Designing a minibinder against the VapC ribonuclease

The most distinctive residue of this site was a histidine, set on a helix of the target among leucines, alanines and a threonine. It could stack against a ring, take a hydrogen bond, or simply offer a flat surface to pack on. The target was Ribonuclease VapC from Bifidobacterium, a member of a family known as the toxin halves of toxin-antitoxin pairs. Around the histidine the site divided into a greasy strip, where leucines and a methionine were exposed, and a rim rich in arginine and lysine. The binder was a 90-residue minibinder built mostly of helices. Every structure here was predicted, and every verdict was calculated from how those predicted interfaces scored; nothing was measured.

Target sequence: MNGGADARRYLLDTNVLSEAMKRDCDPHVLDFLQSLDLPQAFISTISVTELLHGIERLPDGKRRRQLEQALEHLLATFGSRILPFDLPASLNCAAMLAMRERNGRPTAFADAQIAATAKANACVVATRNIKDFEGAGVQLVDPWDF

Starting binder sequence: MSKEDEAYERLKKLFREIANRVLAKYREEVKKRKMSKEERRQIFSELWDELVNGAIYVIGYFKDLGIDESSFNLLKILTFWEVKDEFNKE

A model of the two together, with the target as the first chain:
Amino acid sequence: MNGGADARRYLLDTNVLSEAMKRDCDPHVLDFLQSLDLPQAFISTISVTELLHGIERLPDGKRRRQLEQALEHLLATFGSRILPFDLPASLNCAAMLAMRERNGRPTAFADAQIAATAKANACVVATRNIKDFEGAGVQLVDPWDF
Amino acid sequence: MSKEDEAYERLKKLFREIANRVLAKYREEVKKRKMSKEERRQIFSELWDELVNGAIYVIGYFKDLGIDESSFNLLKILTFWEVKDEFNKE
Repeated sequence: MNGGADARRYLLDTNVLSEAMKRDCDPHVLDFLQSLDLPQAFISTISVTELLHGIERLPDGKRRRQLEQALEHLLATFGSRILPFDLPASLNCAAMLAMRERNGRPTAFADAQIAATAKANACVVATRNIKDFEGAGVQLVDPWDF
Repeated sequence: MSKEDEAYERLKKLFREIANRVLAKYREEVKKRKMSKEERRQIFSELWDELVNGAIYVIGYFKDLGIDESSFNLLKILTFWEVKDEFNKE
């Protein structure tokens, strides 16, 4: 019985990836990630930017160098599952931003880009920050509650 | 290649060797009885966790290896995904 759950696609938000890069990663997050098969795991170019930006701000040294290598490994593993912010995502993003603004709940641009990318690619968004994505028209899962 | 580059590459090779051992043990377990696809996935996952967690514990104990332990969880996940994906294509 490998139909529905194995077909589900997950776009992993930046905070999920950041958690996996910690020594003391929450075990619920580890269990969630280990429950996935590689074809189910996706990340956004927006998250790549956020992770690299965080690394670029670190002083030169062993920790920075090792995080750079970990990111390079992550990028190689995901390959074509690194989803760009392309035209379909842009159209979704514009609509999401406008809708959230009208409802008095403006969304950070990066979060809207991630949600719109997920919507364009039929992905569930895996994130700690469920509230930041509510009403964006995408399914959500909180790996910390796994 | 820097010392940090060499250390990370050694760690990748270690996790890959662990993956080969997991596959060998998994194949022995599957021969013992007929198993569903779900049971096989569970056994593979359990063997992987045991071997990887044991290796991480030993490496962490010898801190002068120059390995940053913060990378272990990500490397574990990425290696697990890569190896499981290759195995599923057999």

The histidine was target H73. In the starting design, the first incumbent, binder Y8 and K12 on helix 1 packed on it, while L78 and E82 reached it from helix 3. Helix 3 carried most of the modelled interface: L74 lay against target M21 and L74, W81 filled a pocket lined by target L33, L38 and F78, and E69 and K84 formed salt bridges with target R23 and D37. Helix 1 added E4 and D5 beside target K62 and R65. Each mutant below was compared with the incumbent of its moment.

The first mutant carried L74->H, in the middle of helix 3, and it was strongly disfavored by the calculation. L74 had packed on target A20, M21, A70 and L74, a wholly nonpolar patch. H74 had no reliable modelled position, so its contacts could not be compared. A likely reason is that a polar ring suits such a greasy surface poorly. The incumbent kept L74.

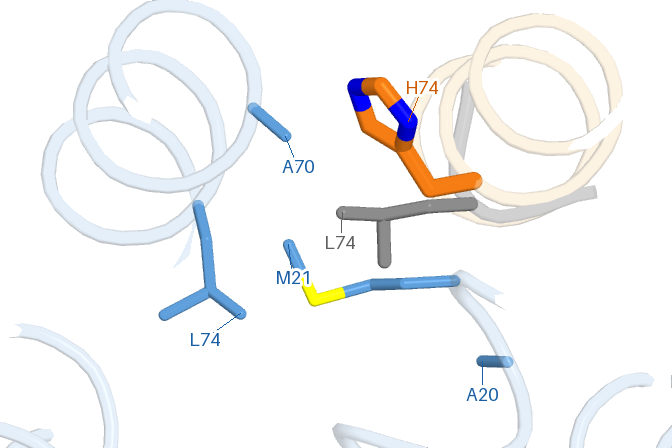
L74->H in close-up, with the old side chain in gray, the new one in orange and target residues A20, M21, A70 and L74 in blue. The close-ups each come from a single predicted structure, whose polar contacts are dashed; the description keeps to bonds found in a majority of the models.

Next came Y8->D, on helix 1, and the calculation strongly disfavored this one too. Y8 had packed on target Q69, A70 and H73 and hydrogen-bonded to H73. D8 could not be placed with confidence. Aspartate is short and has no ring, so the broad aromatic contact with H73 was probably what the mutant missed. Y8 stayed.

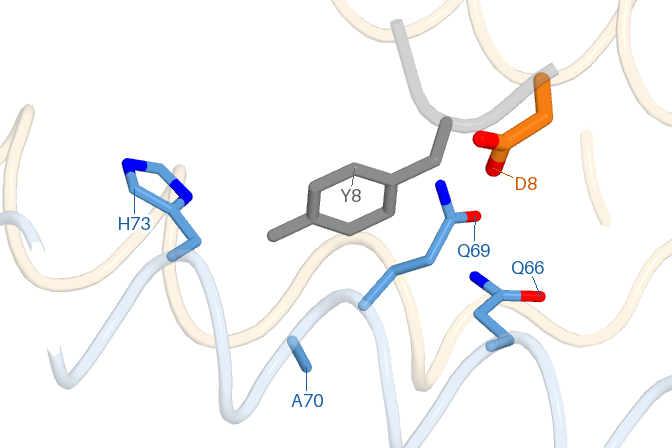
Y8->D, with the mutant laid onto the earlier design's pose, near target Q66, Q69, A70 and H73.

The N73->D mutant, on helix 3, was disfavored by the calculation. The N73 side chain had hydrogen-bonded to the backbone of target K22 and R23 and packed on C25 and L30. D73 bonded to the backbone of C25 instead and lost L30. The two side chains are nearly the same size, so the neutral amide presumably suited this stretch of backbone better than an acid did. The incumbent was unchanged.

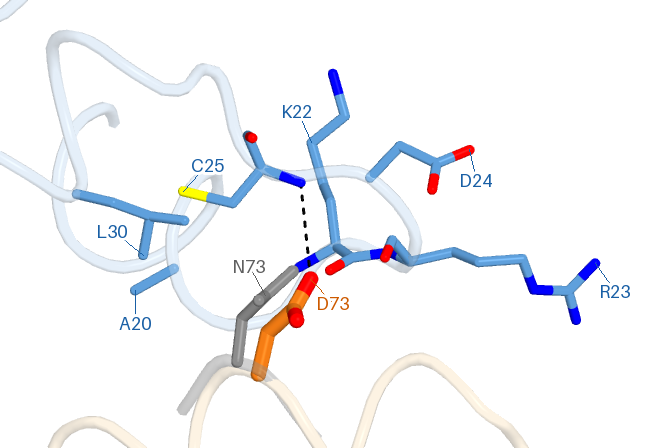
N73->D beside target A20, K22, R23, D24, C25 and L30.

With E82->Y, near the end of helix 3, the result was strongly disfavored by the calculation. E82 had made hydrogen bonds to target H73 and T77 and packed on T77. Y82 was not modelled in any dependable position. Tyrosine is much larger and carries no charge, and it may not have fitted where the glutamate had. E82 remained.

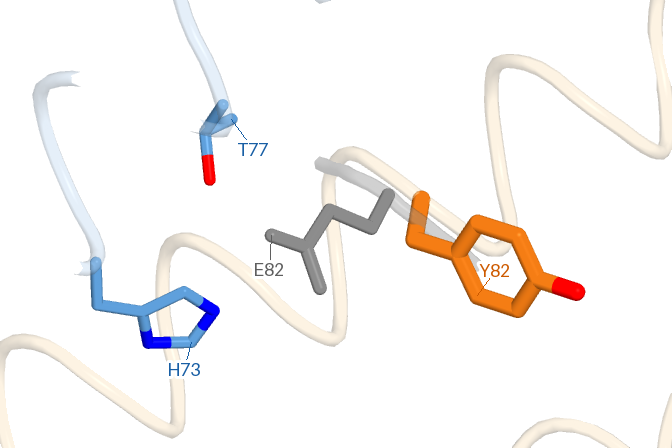
E82->Y close to target H73 and T77.

A second replacement at that position, E82->I, was also disfavored by the calculation, though less heavily. I82 still packed on target T77 but could make neither of the glutamate's hydrogen bonds, to T77 or to H73. That loss of polar contact is the likeliest explanation. The incumbent again kept E82.

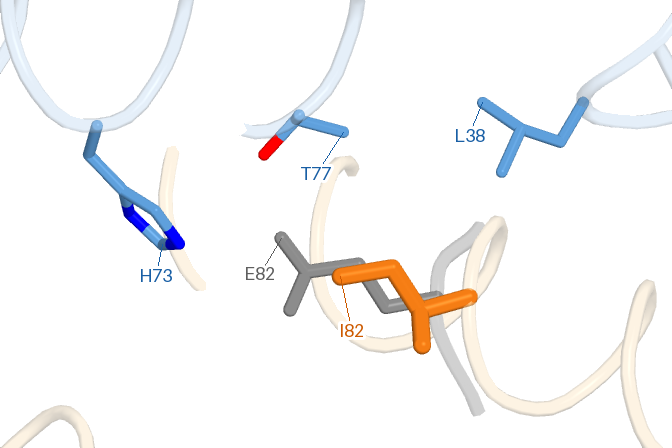
E82->I close to target L38, H73 and T77.

K12->Y, one helical turn along from Y8, was strongly disfavored by the calculation. K12 had packed on target H73, and so did Y12, so the direct contact survived. Some contacts elsewhere disappeared, including E4 against target R65 and D68 against target Q66. None of this explains so large a drop, and the cause was left open. K12 stayed.

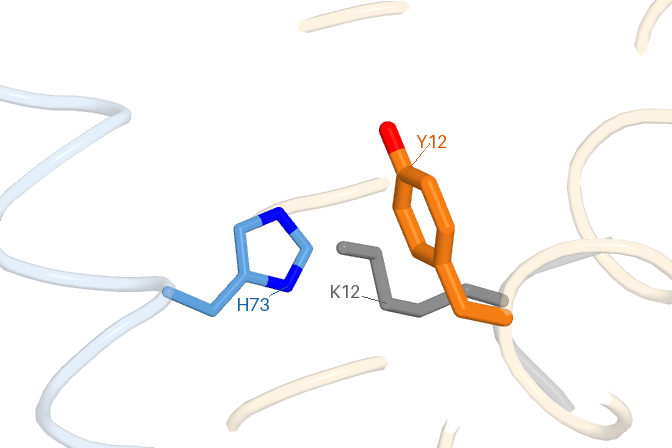
K12->Y next to target H73.

The calculation strongly disfavored L78->Q, on the face of helix 3 between L74 and E82. L78 had packed on target H73, L74 and T77. Q78 had no trustworthy placement. Glutamine is close to leucine in size but polar, which suggests that this spot called for a greasy side chain. L78 was retained.

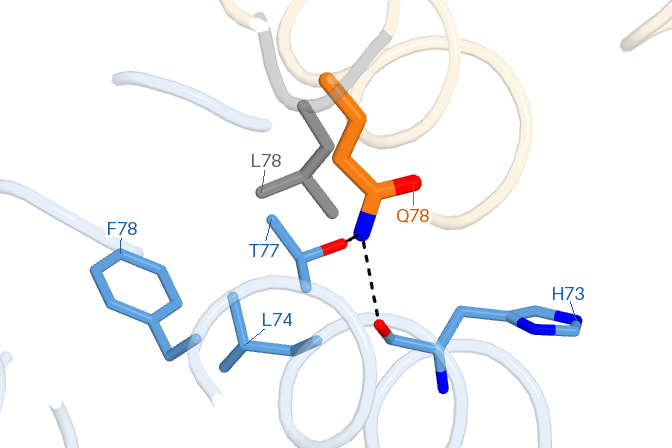
L78->Q near target H73, L74, T77 and F78.

S70->A, near the start of helix 3, was strongly favored by the calculation. S70 had only grazed target A20, M21, K22 and R23, whereas A70 packed properly on M21. Exchanging a hydroxyl for a plain methyl probably suited the nonpolar methionine. Other contacts shifted as well: E4 gained a salt bridge with target K62, while R41 lost its salt bridge with target D37. This mutant became the incumbent, and A70 was carried forward.

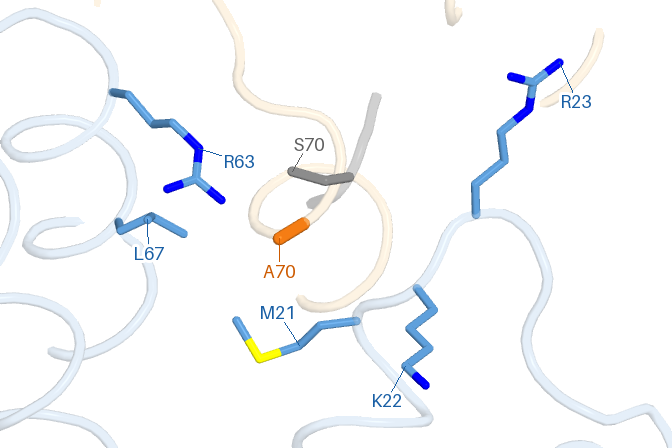
S70->A by target M21, K22, R23, R63 and L67.

From that new incumbent, A70->G was disfavored by the calculation. G70 made only slight contact with target M21 and L67, where the alanine had packed on M21. Glycine has no side chain, so the methyl itself appears to have mattered. The E4 salt bridge with target K62 was lost as well, although D5 and D68 picked up contacts. A70 stayed.

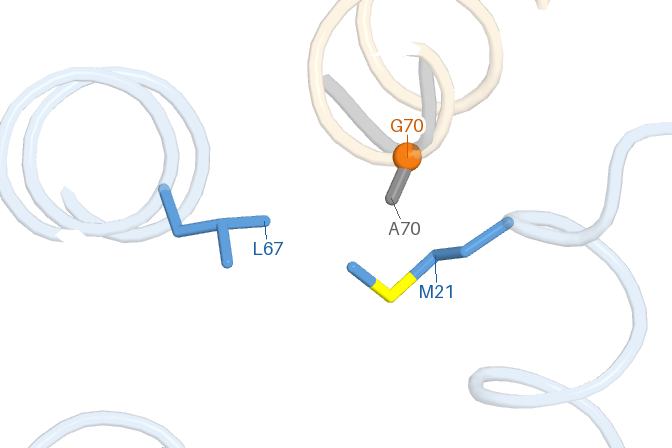
A70->G by target M21 and L67.

S71->I, the neighboring position on helix 3, was favored by the calculation. The S71 side chain had hydrogen-bonded to the backbone of target Q66 and packed on that residue. I71 gave up the hydrogen bond but packed on both Q66 and L67. The larger greasy surface against L67 was probably worth more than the lost bond. Y8 and E82 also regained packing on target H73, while E4 lost its salt bridge with target K62. This mutant became the incumbent, now carrying both A70 and I71.

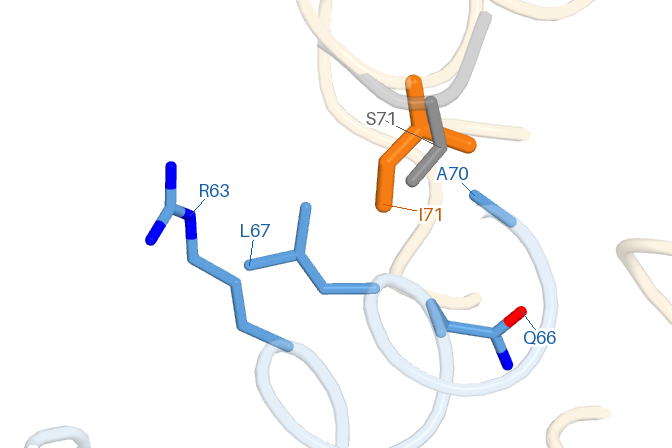
S71->I among target R63, Q66, L67 and A70.

Y8 was then revisited with Y8->E, which was strongly disfavored by the calculation. Against the incumbent's tyrosine, which packed on target Q69, A70 and H73, E8 touched Q69 only lightly and lost the hydrogen bond to H73. Glutamate is longer than the aspartate tried earlier, but it has no ring either, and the same inference covers both. Y8 was kept.

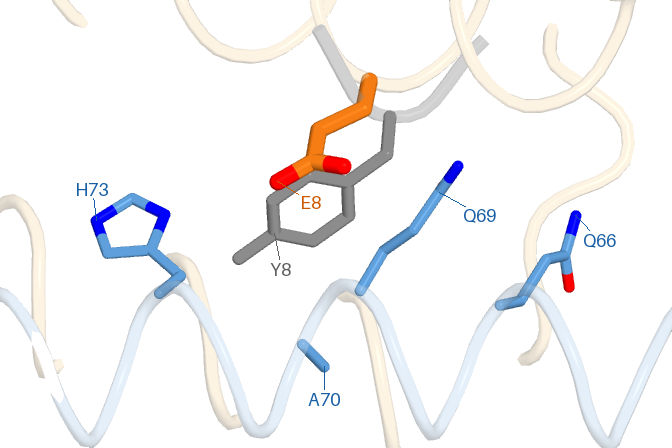
Y8->E near target Q66, Q69, A70 and H73.

At the start of helix 1, E4->P was disfavored by the calculation. E4 had packed on target K62, and its backbone had hydrogen-bonded to target Q66. P4 did neither and only skimmed Q69. Proline has no acidic group to set beside a lysine, which may be part of the reason. Packing by Y8 and E82 on target H73 was also lost. The incumbent kept E4.

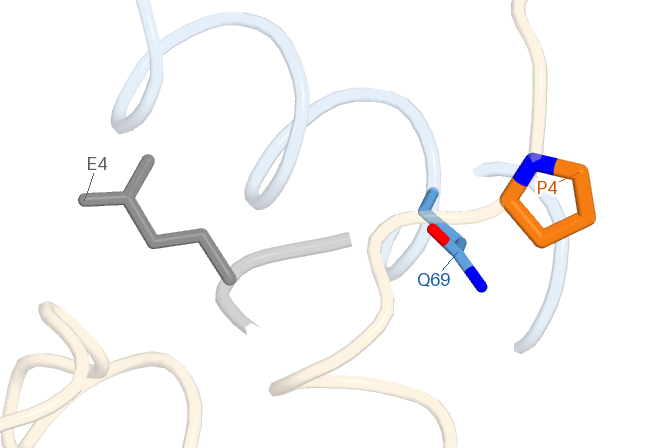
E4->P, with the old binder laid onto the new pose, near target Q69.

F44->A, on helix 2, was strongly disfavored by the calculation. Neither F44 nor A44 made a steady contact with the target, so the interface offers no direct explanation. A large aromatic side chain had been cut back to a methyl, and F44 may have been helping the binder hold its own shape. That is only a guess. F44 stayed.

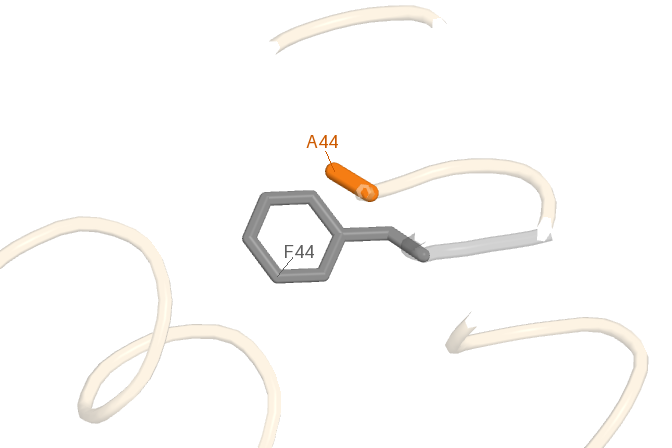
F44->A, with the old binder laid onto the new pose and no target residue close enough to be drawn.

E82->I was tried again, this time alongside A70 and I71, and here the calculation strongly disfavored it. E82 now packed on target H73 as well as T77 and hydrogen-bonded to both. I82 kept only the packing on T77. As before, the missing hydrogen bonds are the likely cause. Y8 and K12 also lost contacts with H73. E82 remained.

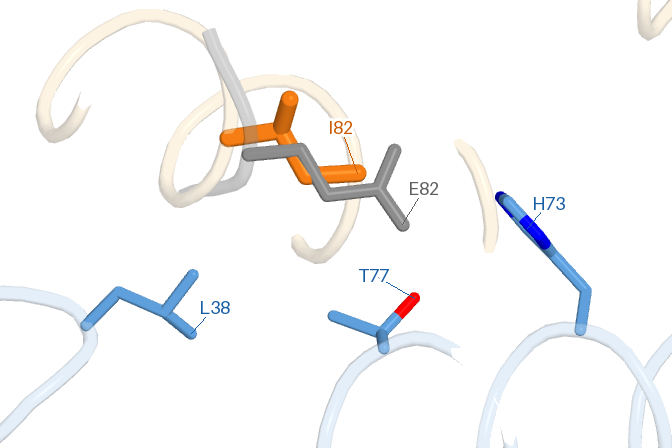
E82->I, in the binder carrying A70 and I71, close to target L38, H73 and T77.

S45->K, on helix 2, was disfavored by the calculation. S45 had made no steady contact with the target, while K45 formed a salt bridge with target D31. Opposite charges should attract, yet the predicted gain did not follow, and the contacts do not say why. S45 was kept.

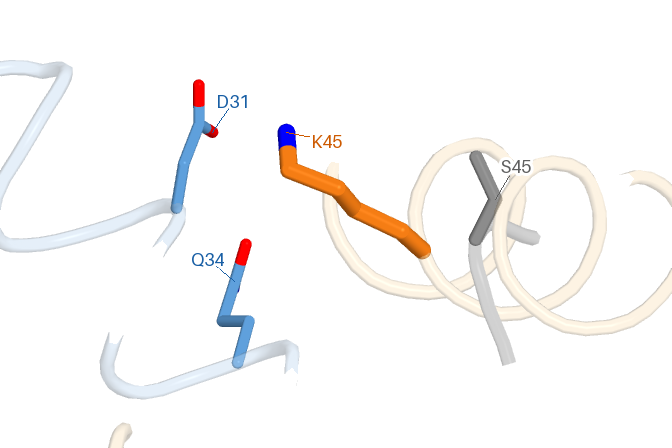
S45->K by target D31 and Q34.

In the loop before helix 3, I67->V was disfavored by the calculation. Both side chains packed on target Q66, and valine is only slightly smaller. That small loss of bulk may have counted, but the more visible changes lay elsewhere: Y8 and K12 no longer packed on target H73, nor W48 on target Q34. The incumbent kept I67.

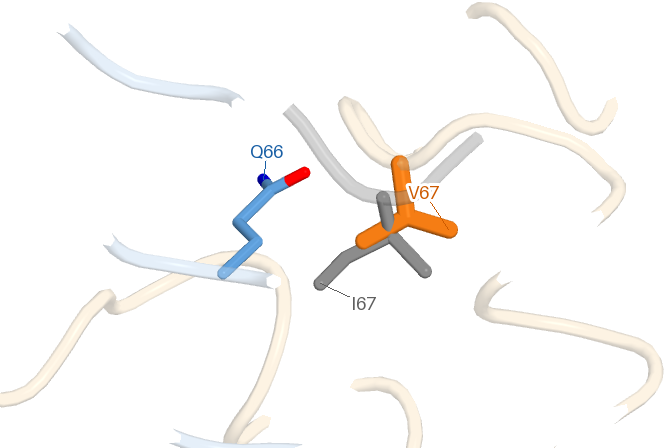
I67->V next to target Q66.

E82->R put the opposite charge at a familiar position and was strongly disfavored by the calculation. R82 still hydrogen-bonded to target H73 and packed on T77, but it lost the hydrogen bond to T77 and the packing on H73. A long basic chain was evidently a poor stand-in for the glutamate, probably because it could not hold both partners at once. E82 stayed.

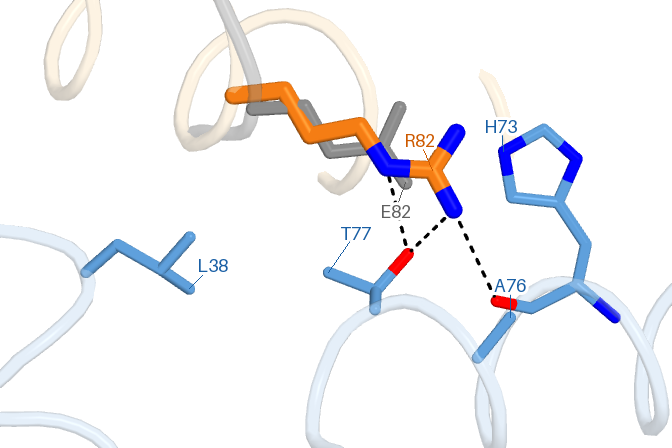
E82->R among target L38, H73, A76 and T77.

I71->K tested the newer isoleucine and was disfavored by the calculation. K71 packed on target Q66 and A70 and hydrogen-bonded to Q69, but it lost the packing on L67. A charged chain in place of a greasy one probably suited the leucine less well. Y8 also lost its packing on target Q69, A70 and H73. I71 was retained.

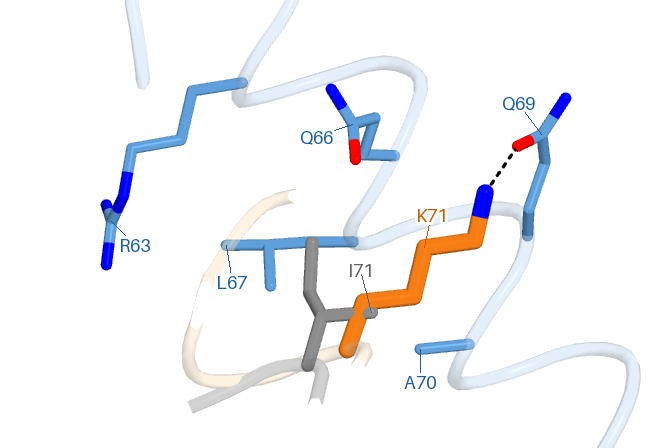
I71->K among target R63, Q66, L67, Q69 and A70.

The overall best was therefore the incumbent carrying S70->A and S71->I, strongly favored by the calculation over the starting design.

Final binder sequence: MSKEDEAYERLKKLFREIANRVLAKYREEVKKRKMSKEERRQIFSELWDELVNGAIYVIGYFKDLGIDEAIFNLLKILTFWEVKDEFNKE

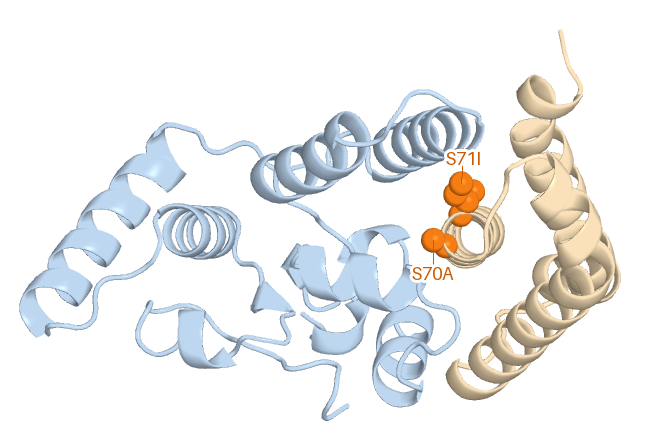
The whole final complex, with the target in pale blue, the binder in pale orange and the side chains that differ from the start as orange spheres.

What this target wanted, as far as the predictions went, was a greasy helix 3 with a few well-placed polar groups. They favored leucine at positions 74 and 78, against the nonpolar strip around target M21 and L74, though only one polar replacement was tried at each. At position 70 they favored a methyl, with serine and glycine both ranking lower. At position 71 they favored isoleucine over serine and lysine, in keeping with packing on target L67.

Around target H73, the predictions favored an aromatic residue at position 8, where both acids fared badly, and glutamate at position 82, where tyrosine, isoleucine and arginine all fell short. Hydrogen bonds to H73 and T77 together seemed to be what E82 offered. N73 was favored over aspartate facing the backbone near target K22, and E4 over proline beside target K62. K12 and F44 were also worth keeping, for reasons the contacts left unclear.

The predictions advised against polar or charged side chains on the greasy strip, against giving up the ring at position 8, and against counting on a new salt bridge at the edge, since the one from K45 brought no predicted gain. The W81 pocket and the salt bridges from E69 to target R23 and from K84 to target D37 were present in the final model but were never tested by replacement, so their importance remains an expectation.